# Editing a nanobody against a Hymenobacter alpha/beta hydrolase

The starting design was a 121-residue nanobody (VHH) with no reliably predicted placement on its target, an alpha/beta hydrolase from Hymenobacter. All structures and binding outcomes described here came from computation, and none from experiment.

Target, possibly one domain of the protein: MPDQHTTMVVASNDWGNMSYSLYQARVLATAGYRVLLFDYRGFGHSAAFAINPNQLYYPEFATDLGTALAEARRQSPRQRVGIIGFSMGTILGAKVAATTRCDFLITDSYLADPQALVAYYQRVRPERPLTLPADAATYTSVAPRVSCPWLFIAGTEDKAASPTDSLTTAHAARKGQRREVLVVPCGHLGDMEKLTEK

Starting design: QVQLQESGGGLVQAGGSLRLSCAASGRTSSINSMGWFRQAPGTEREFVAAIARFFGFTYYADSVKGRFTISIDKAKNTVYLQMNSLKPEDTAVYYCAAVEVIEDNDVKVYWGQGTQVTVSS

The predicted pose of the binder on its target:
Amino acid sequence: MPDQHTTMVVASNDWGNMSYSLYQARVLATAGYRVLLFDYRGFGHSAAFAINPNQLYYPEFATDLGTALAEARRQSPRQRVGIIGFSMGTILGAKVAATTRCDFLITDSYLADPQALVAYYQRVRPERPLTLPADAATYTSVAPRVSCPWLFIAGTEDKAASPTDSLTTAHAARKGQRREVLVVPCGHLGDMEKLTEK
Amino acid sequence: QVQLQESGGGLVQAGGSLRLSCAASGRTSSINSMGWFRQAPGTEREFVAAIARFFGFTYYADSVKGRFTISIDKAKNTVYLQMNSLKPEDTAVYYCAAVEVIEDNDVKVYWGQGTQVTVSS
Repeated sequence: MPDQHTTMVVASNDWGNMSYSLYQARVLATAGYRVLLFDYRGFGHSAAFAINPNQLYYPEFATDLGTALAEARRQSPRQRVGIIGFSMGTILGAKVAATTRCDFLITDSYLADPQALVAYYQRVRPERPLTLPADAATYTSVAPRVSCPWLFIAGTEDKAASPTDSLTTAHAARKGQRREVLVVPCGHLGDMEKLTEK
Repeated sequence: QVQLQESGGGLVQAGGSLRLSCAASGRTSSINSMGWFRQAPGTEREFVAAIARFFGFTYYADSVKGRFTISIDKAKNTVYLQMNSLKPEDTAVYYCAAVEVIEDNDVKVYWGQGTQVTVSS
């Protein structure tokens, strides 16, 4: 039977555009996972919140993800309940998994170093610099505290979030932390990535 | 060095089934993940399925979901692709791929030589 004992809360990278999240949810549901979607504050029918499109993430989004995770657990009290995060959502997923009961974390295109991403975008698109919230200064303390099983999915053609971020973080696992990297050598794993280009 | 050998391809009627195998040999202890890709004439190689070695997490292309199942036998270092409800559009050369993590967290991708699957209507 499909794994009906697993619920995934999706930490999307797609601010105000549910198409990517709905595609991911359908893929995961077809694979037999139960999937919960939600809108971060400032998007959809969620509470109003001023968004700067050049800021990578907001700490408030991690609060919203934590709330969604608690709701998923309430709806599925006998199931494993965890997070799957994509790109920016990997930051939020790691932050929540580091501070809240989370049965597993899956990150696709994990961002280990938001500061390095800012520097990268400053070089390749200086006209629209990427900014970070103040709490990014402590982000390096997050990964060591993620103790739930952690699967990294990384694509060899990903220029912004190379497999190195995932591999290095997985290899830094402490005793008792189980981490695995699935590195995929291109193309059709990127079906989800192609949808984000629109 | 890792060598991959696919088998199990062939000719089958639409609606039929095939099981592909891919045996890994050589330096297999550093293999991180294995998967299947396919390529039809005149097209780009496309992803079919992948499996995480330790968690058993499986991931599928949308076009094969519900019909194909990837699995692994760690003792034999062999990954399988069970293909059910085959359609003519599944006709392709199927390639096994393995990803090795080497020193300094670099990755190396190995490919098999491919096995032909032909689905007739």

Residues are numbered sequentially along each chain, not by an antibody scheme. Each design was made from, and compared with, the best so far, called the incumbent.

## S33→D

The binder's S33, in CDR1, had no assignable contacts when it was changed to aspartate. Computed binding went down. The binder still had no settled position, leaving the decline unexplained, and the edit was dropped.

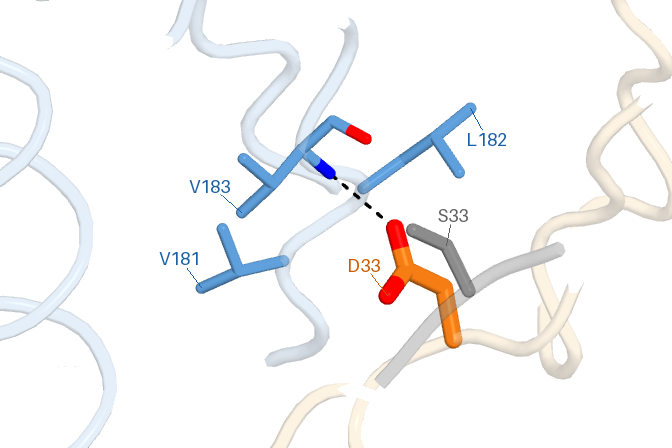
S33→D is shown with target V181, L182 and V183, the old side chain in gray, the new in orange and the target residues in blue. Here and below, any dashes link polar atoms that lie close in one sampled model; the discussion ignores those that don't recur across predictions.

## F55→Y

This edit added a hydroxyl to F55, a CDR2 residue without defined partners. The design ranked about the same and was not kept. Y55 did lie against target L151 and L182 and hydrogen-bond to E180, suggesting a site suited to an aromatic ring.

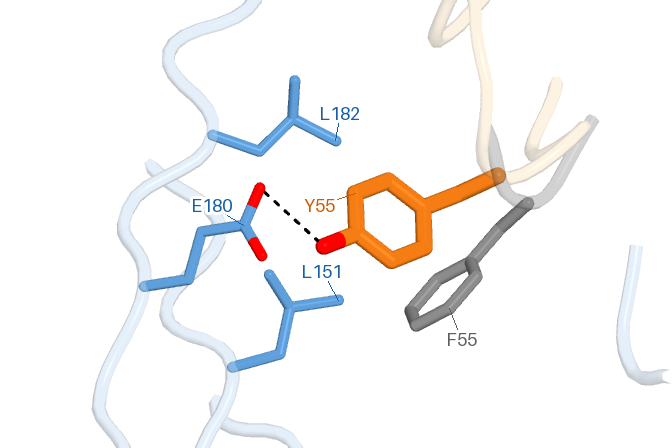
F55→Y is shown with target L151, E180 and L182, the old binder superimposed on the new pose.

## N32→R and F54→G

Arginine replaced N32 in CDR1 and glycine replaced F54 in CDR2; neither old residue had established contacts. The pair ranked worse and was discarded. The pose remained uncertain, and the effects of the added charge and the lost ring could not be separated.

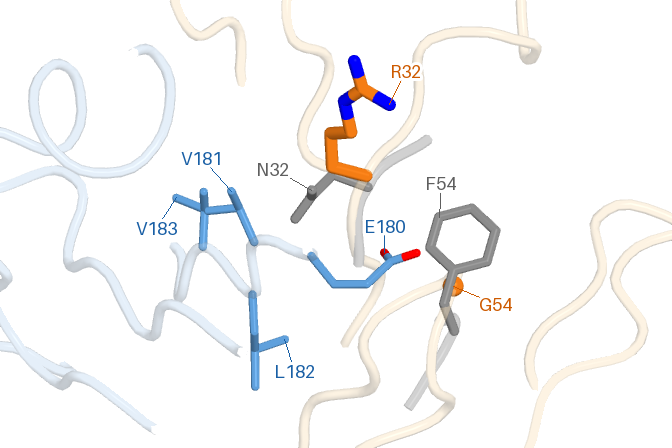
N32→R and F54→G are shown with target E180 through V183.

## N32→P and S33→Y

The CDR1 neighbours N32 and S33, still without known partners, became proline and tyrosine. This design was expected to be a weaker binder, so the starting design stayed. No dependable pose emerged to show why.

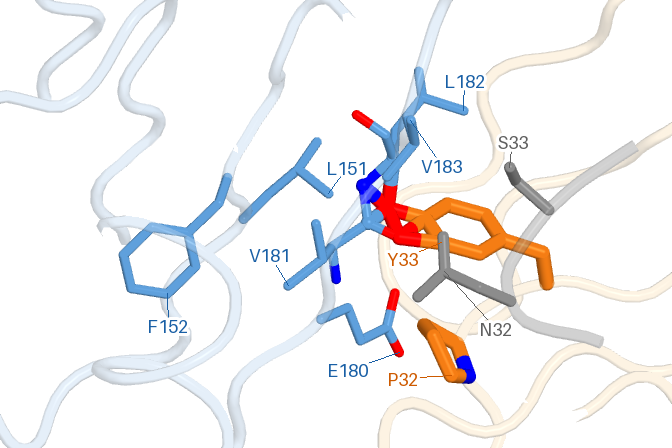
N32→P and S33→Y appear with target L151, F152 and E180 through V183.

## A52→R and V101→P

A52 in CDR2 became arginine and V101 in CDR3 became proline, neither having a defined place on the target. Computed binding went down, and both edits were dropped. With the placement again unresolved, neither could be singled out.

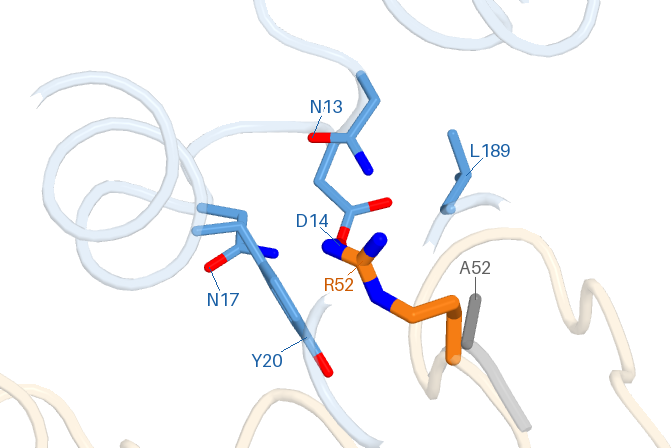
A52→R appears with target N13, D14, N17, Y20 and L189, the old binder superimposed on the new pose.

## N32→S and F54→W

N32 was shortened to serine and F54 enlarged to tryptophan, again with no prior contacts to go by. The design ranked far better and became the incumbent.

The binder now had a defined pose. S32 hydrogen-bonded to the backbone of target V181, while W54 rested on target P149, R178 and E180 and bonded to E180 through its own backbone. A small polar residue can approach a strand's backbone closely, and a broad indole can cover proline and the aliphatic stems of charged side chains. Both plausibly helped, although this design could not divide the credit.

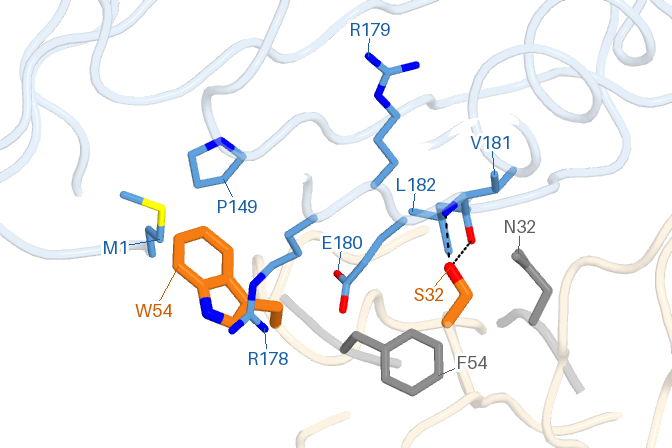
N32→S and F54→W are shown with target M1, P149 and R178 through L182.

## I51→R and W54→Y

In CDR2, arginine replaced I51, which only grazed target L182, and tyrosine replaced W54, which covered target P149, R178 and E180. Computed binding was essentially unchanged, and the incumbent stayed.

R51 remained marginal, and Y54 kept tryptophan's contacts except the one with P149. Elsewhere, binder Y59 reached target L195, and binder Y60 met target T196 and formed a backbone-to-backbone hydrogen bond with K194. Another aromatic residue seemed tolerable at position 54, though these gains may have masked a cost.

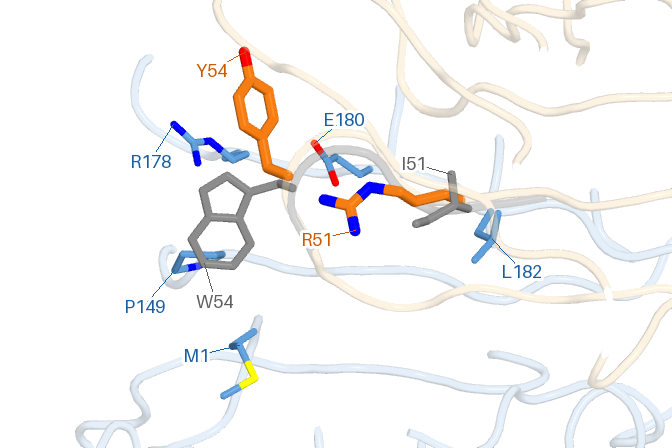
I51→R and W54→Y are shown with target M1, P149, R178, E180 and L182.

## V101→F

The binder's V101, nestled against target L167, H171 and V181, became phenylalanine. Computed binding went down sharply, and valine was retained. The variant could no longer be placed reliably, probably because the space between the target's helix and strand was too small for a ring.

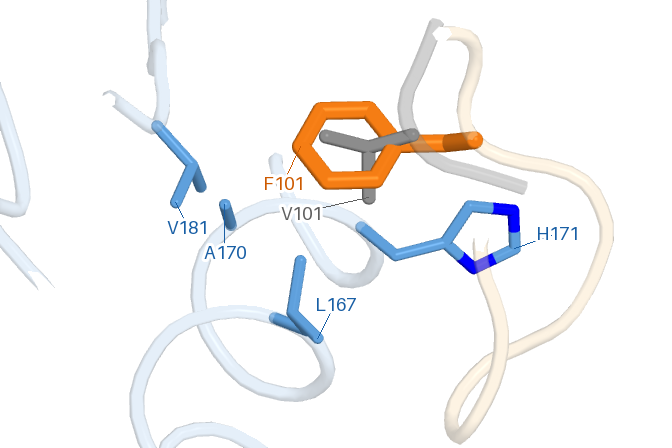
V101→F appears with target L167, A170, H171 and V181.

## S33→K

Lysine replaced S33, which in the incumbent hydrogen-bonded to the backbone of target V181. The design ranked far worse and was set aside. Its pose became uncertain, suggesting that a long, charged side chain could not take serine's place close to the strand.

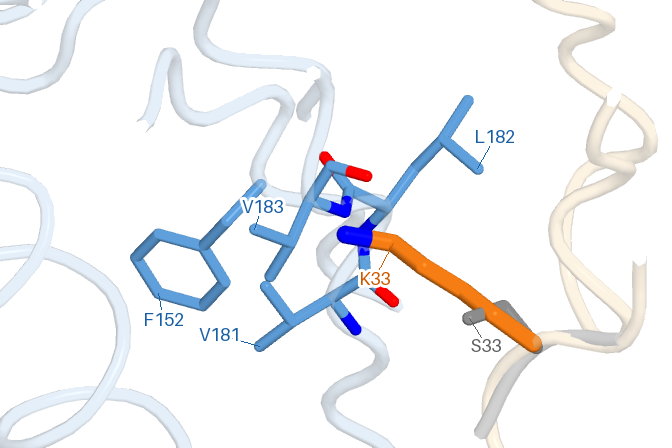
S33→K appears with target F152 and V181 through V183, the variant superimposed on the earlier design's pose.

## R53→V

R53 in CDR2, which made only glancing contact with target E180, became valine. Computed binding went up, and the edit was carried forward.

The backbone of V53 hydrogen-bonded to target E180, while binder W54 stopped packing against that glutamate. Arginine had formed no salt bridge despite the opposite charge nearby, and a compact side chain may have let the loop settle more favourably.

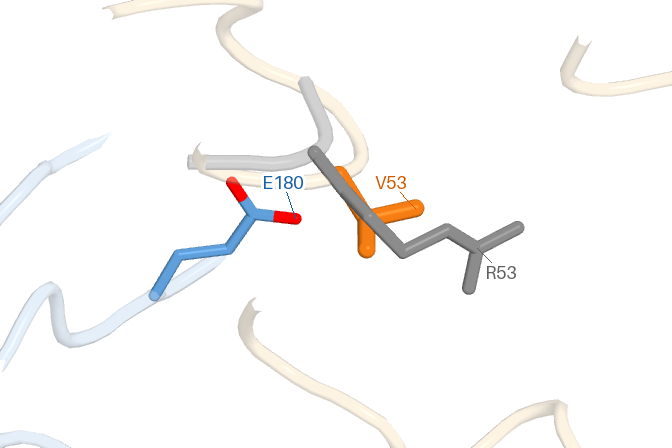
R53→V is shown with target E180.

## E103→I

E103 in CDR3, which lay against target H171, was changed to isoleucine. The result was expected to be a weaker binder and was not kept. I103 scarcely reached the histidine, so the longer, polar glutamate appeared to suit it better.

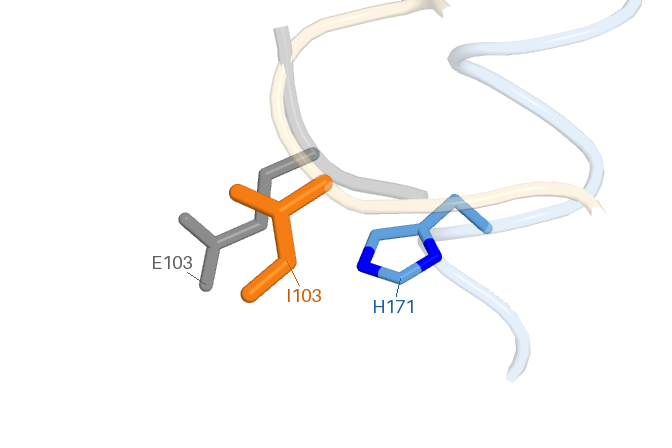
E103→I is shown with target H171.

## W54→N

Asparagine replaced W54, which rested on target P149 and R178 and bonded through its backbone to E180. Computed binding went down steeply, and tryptophan stayed.

N54 kept the backbone bond and touched E180, but left P149 and R178. The pose moved: binder S33 switched its hydrogen bond from target V181 to V183, binder F37 replaced F47 against target P185, and binder F55 lost target F104. This single edit suggested that the large ring helped hold the binder in register.

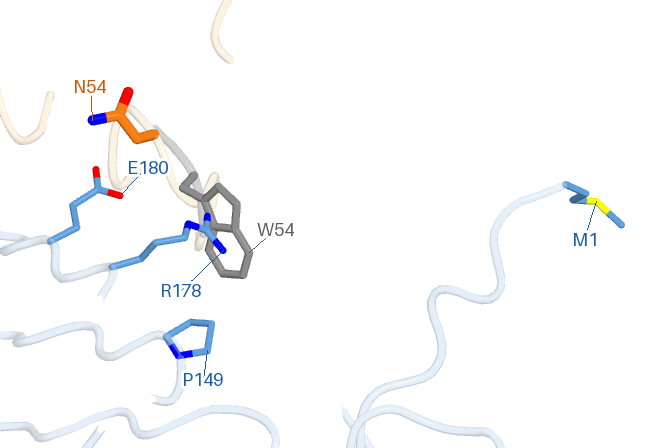
W54→N appears with target M1, P149, R178 and E180.

## Y59→F

This edit removed the hydroxyl from Y59, a CDR2 residue lying against target V184 and D191. The design ranked far worse and was discarded. F59 kept both partners and added target L182, K194 and L195, so the contacts did not explain the loss. The hydroxyl apparently mattered, although no hydrogen bond to the target was identified for it.

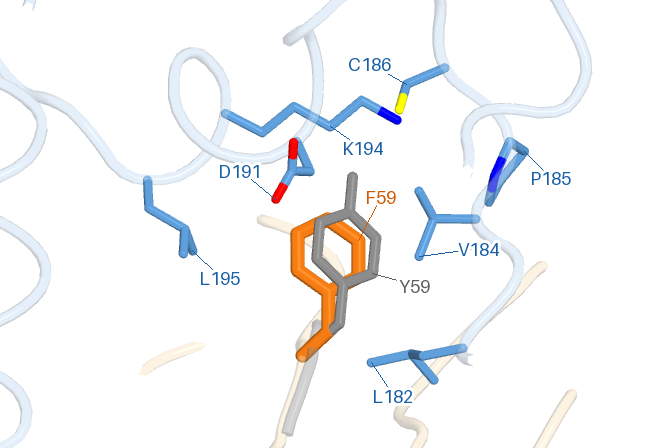
Y59→F is shown with target residues including L182, V184, D191, K194 and L195.

## N105→A

N105 in CDR3 touched target T164 and hydrogen-bonded to T168 before being trimmed to alanine. The design was expected to be a stronger binder and became the incumbent.

A105 kept the T164 contact without the hydrogen bond. Perhaps that bond had not repaid the cost of immobilising an amide and stripping its water against this helix.

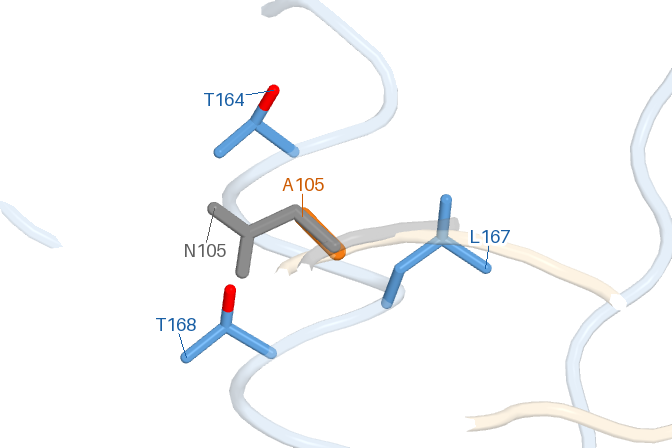
N105→A is shown with target T164, L167 and T168.

## A52→R

Arginine was now introduced alone at A52, which lightly brushed target L151, E180 and L182. Computed binding went down by a large margin, and alanine remained. The binder lost its defined placement, suggesting that alanine's light contacts had concealed a tight space unable to hold a bulky, charged residue.

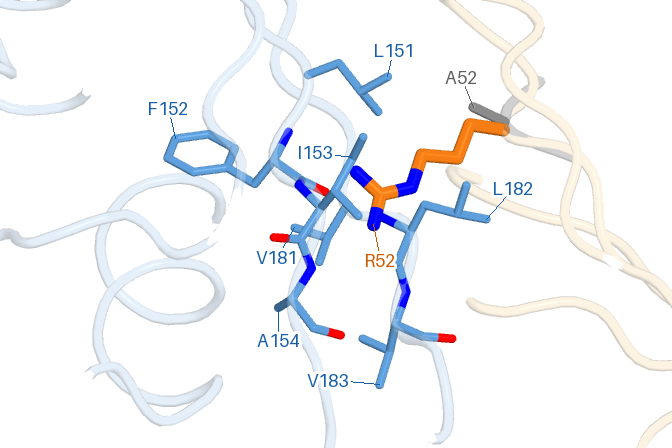
A52→R appears with target L151 through A154 and V181 through V183, the variant superimposed on the earlier design's pose.

## S33→G and V99→Q

S33, by now only skimming target V181 and L182, became glycine, and V99 in CDR3, which had no consistent partner, became glutamine. The design ranked worse, and neither edit was kept.

G33 grazed target L182, while Q99 met target V183 and hydrogen-bonded to its backbone. The pose shifted, bringing some new contacts but separating binder F55, F57 and Y59 from target M1, L195 and D191, respectively. Those losses may have outweighed the gains, and either edit could have been responsible.

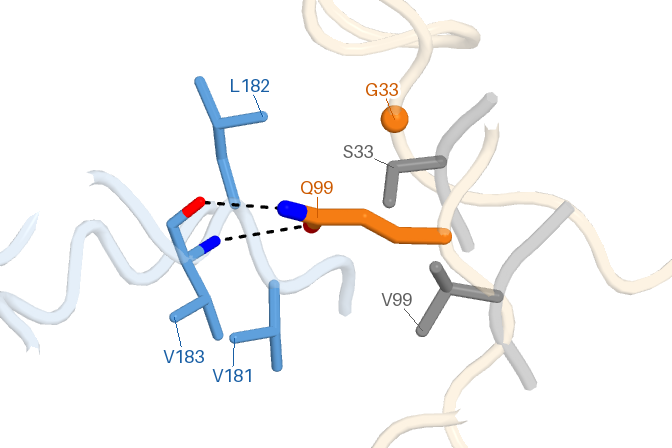
S33→G and V99→Q are shown with target V181, L182 and V183.

## I51→F

Phenylalanine replaced I51, which was in marginal contact with target L182. Computed binding went down, leaving the incumbent in place. F51 was no more engaged, and binder F55 gained a contact with target I106, so the interface offered no clear explanation.

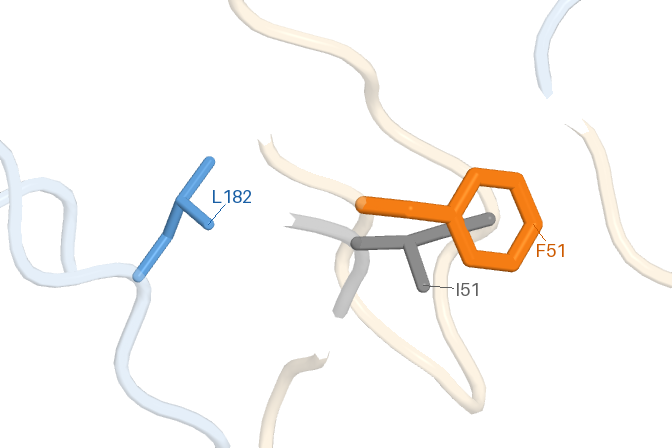
I51→F appears with target L182.

## V107→I

V107 in CDR3, resting on target L167, was lengthened to isoleucine. The design ranked about level with the incumbent, which was retained. I107 kept the L167 contact, while binder F55 and F57 lost target M1 and L195, respectively. Either branched hydrophobic residue seemed adequate here.

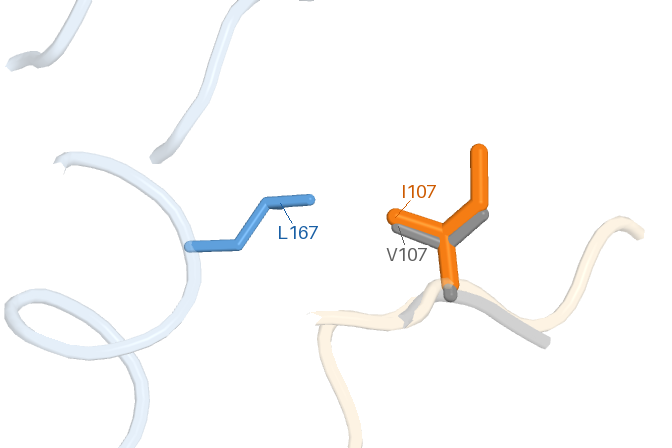
V107→I appears with target L167.

## The design carrying N32→S, R53→V, F54→W and N105→A

The best design overall combined these four edits. It ranked far better than the starting design and had a confidently predicted interface.

Final design: QVQLQESGGGLVQAGGSLRLSCAASGRTSSISSMGWFRQAPGTEREFVAAIAVWFGFTYYADSVKGRFTISIDKAKNTVYLQMNSLKPEDTAVYYCAAVEVIEDADVKVYWGQGTQVTVSS

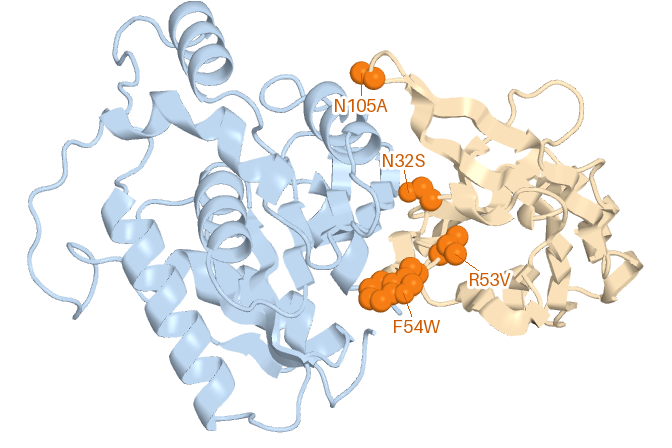
The whole final complex is shown with the target in pale blue, the binder in pale orange and the side chains that differ from the start as orange spheres.

## What this target wants from a binder

The predictions favoured an aromatic CDR2 spread across the target's strands and adjoining loops. Binder W54 covered target P149 and R178, and binder F55 met target M1, F104, P149 through L151 and E180; both bonded to E180 through their backbones. Binder F57, never edited, lay against target Y33, I106, L151, I153, L182 and L195, and binder Y59 against target V184, P185, D191 and K194. Position 54 favoured a large ring, with tyrosine tolerated in a paired edit, and position 59 strongly favoured tyrosine over phenylalanine. The unedited framework extended this surface, with F47 on target P185, D62 in a salt bridge with target K194, and K65 against target K194 and E197.

Around those rings, the predictions favoured compact residues: serine at binder positions 32 and 33 beside target V181, alanine at 52 and valine at 53. In CDR3, V101, A105 and V107 presented small hydrophobic side chains to the target helix bearing T164, L167 and H171, while glutamate was preferred to isoleucine at binder position 103.

The changes to avoid, by these predictions, were long, positively charged side chains at binder positions 33 and 52, phenylalanine at 51 or 101, and loss of the ring at 54 or the hydroxyl at 59. Extra contacts and hydrogen bonds did not by themselves raise computed binding; a side chain's fit to the available space appeared to matter more.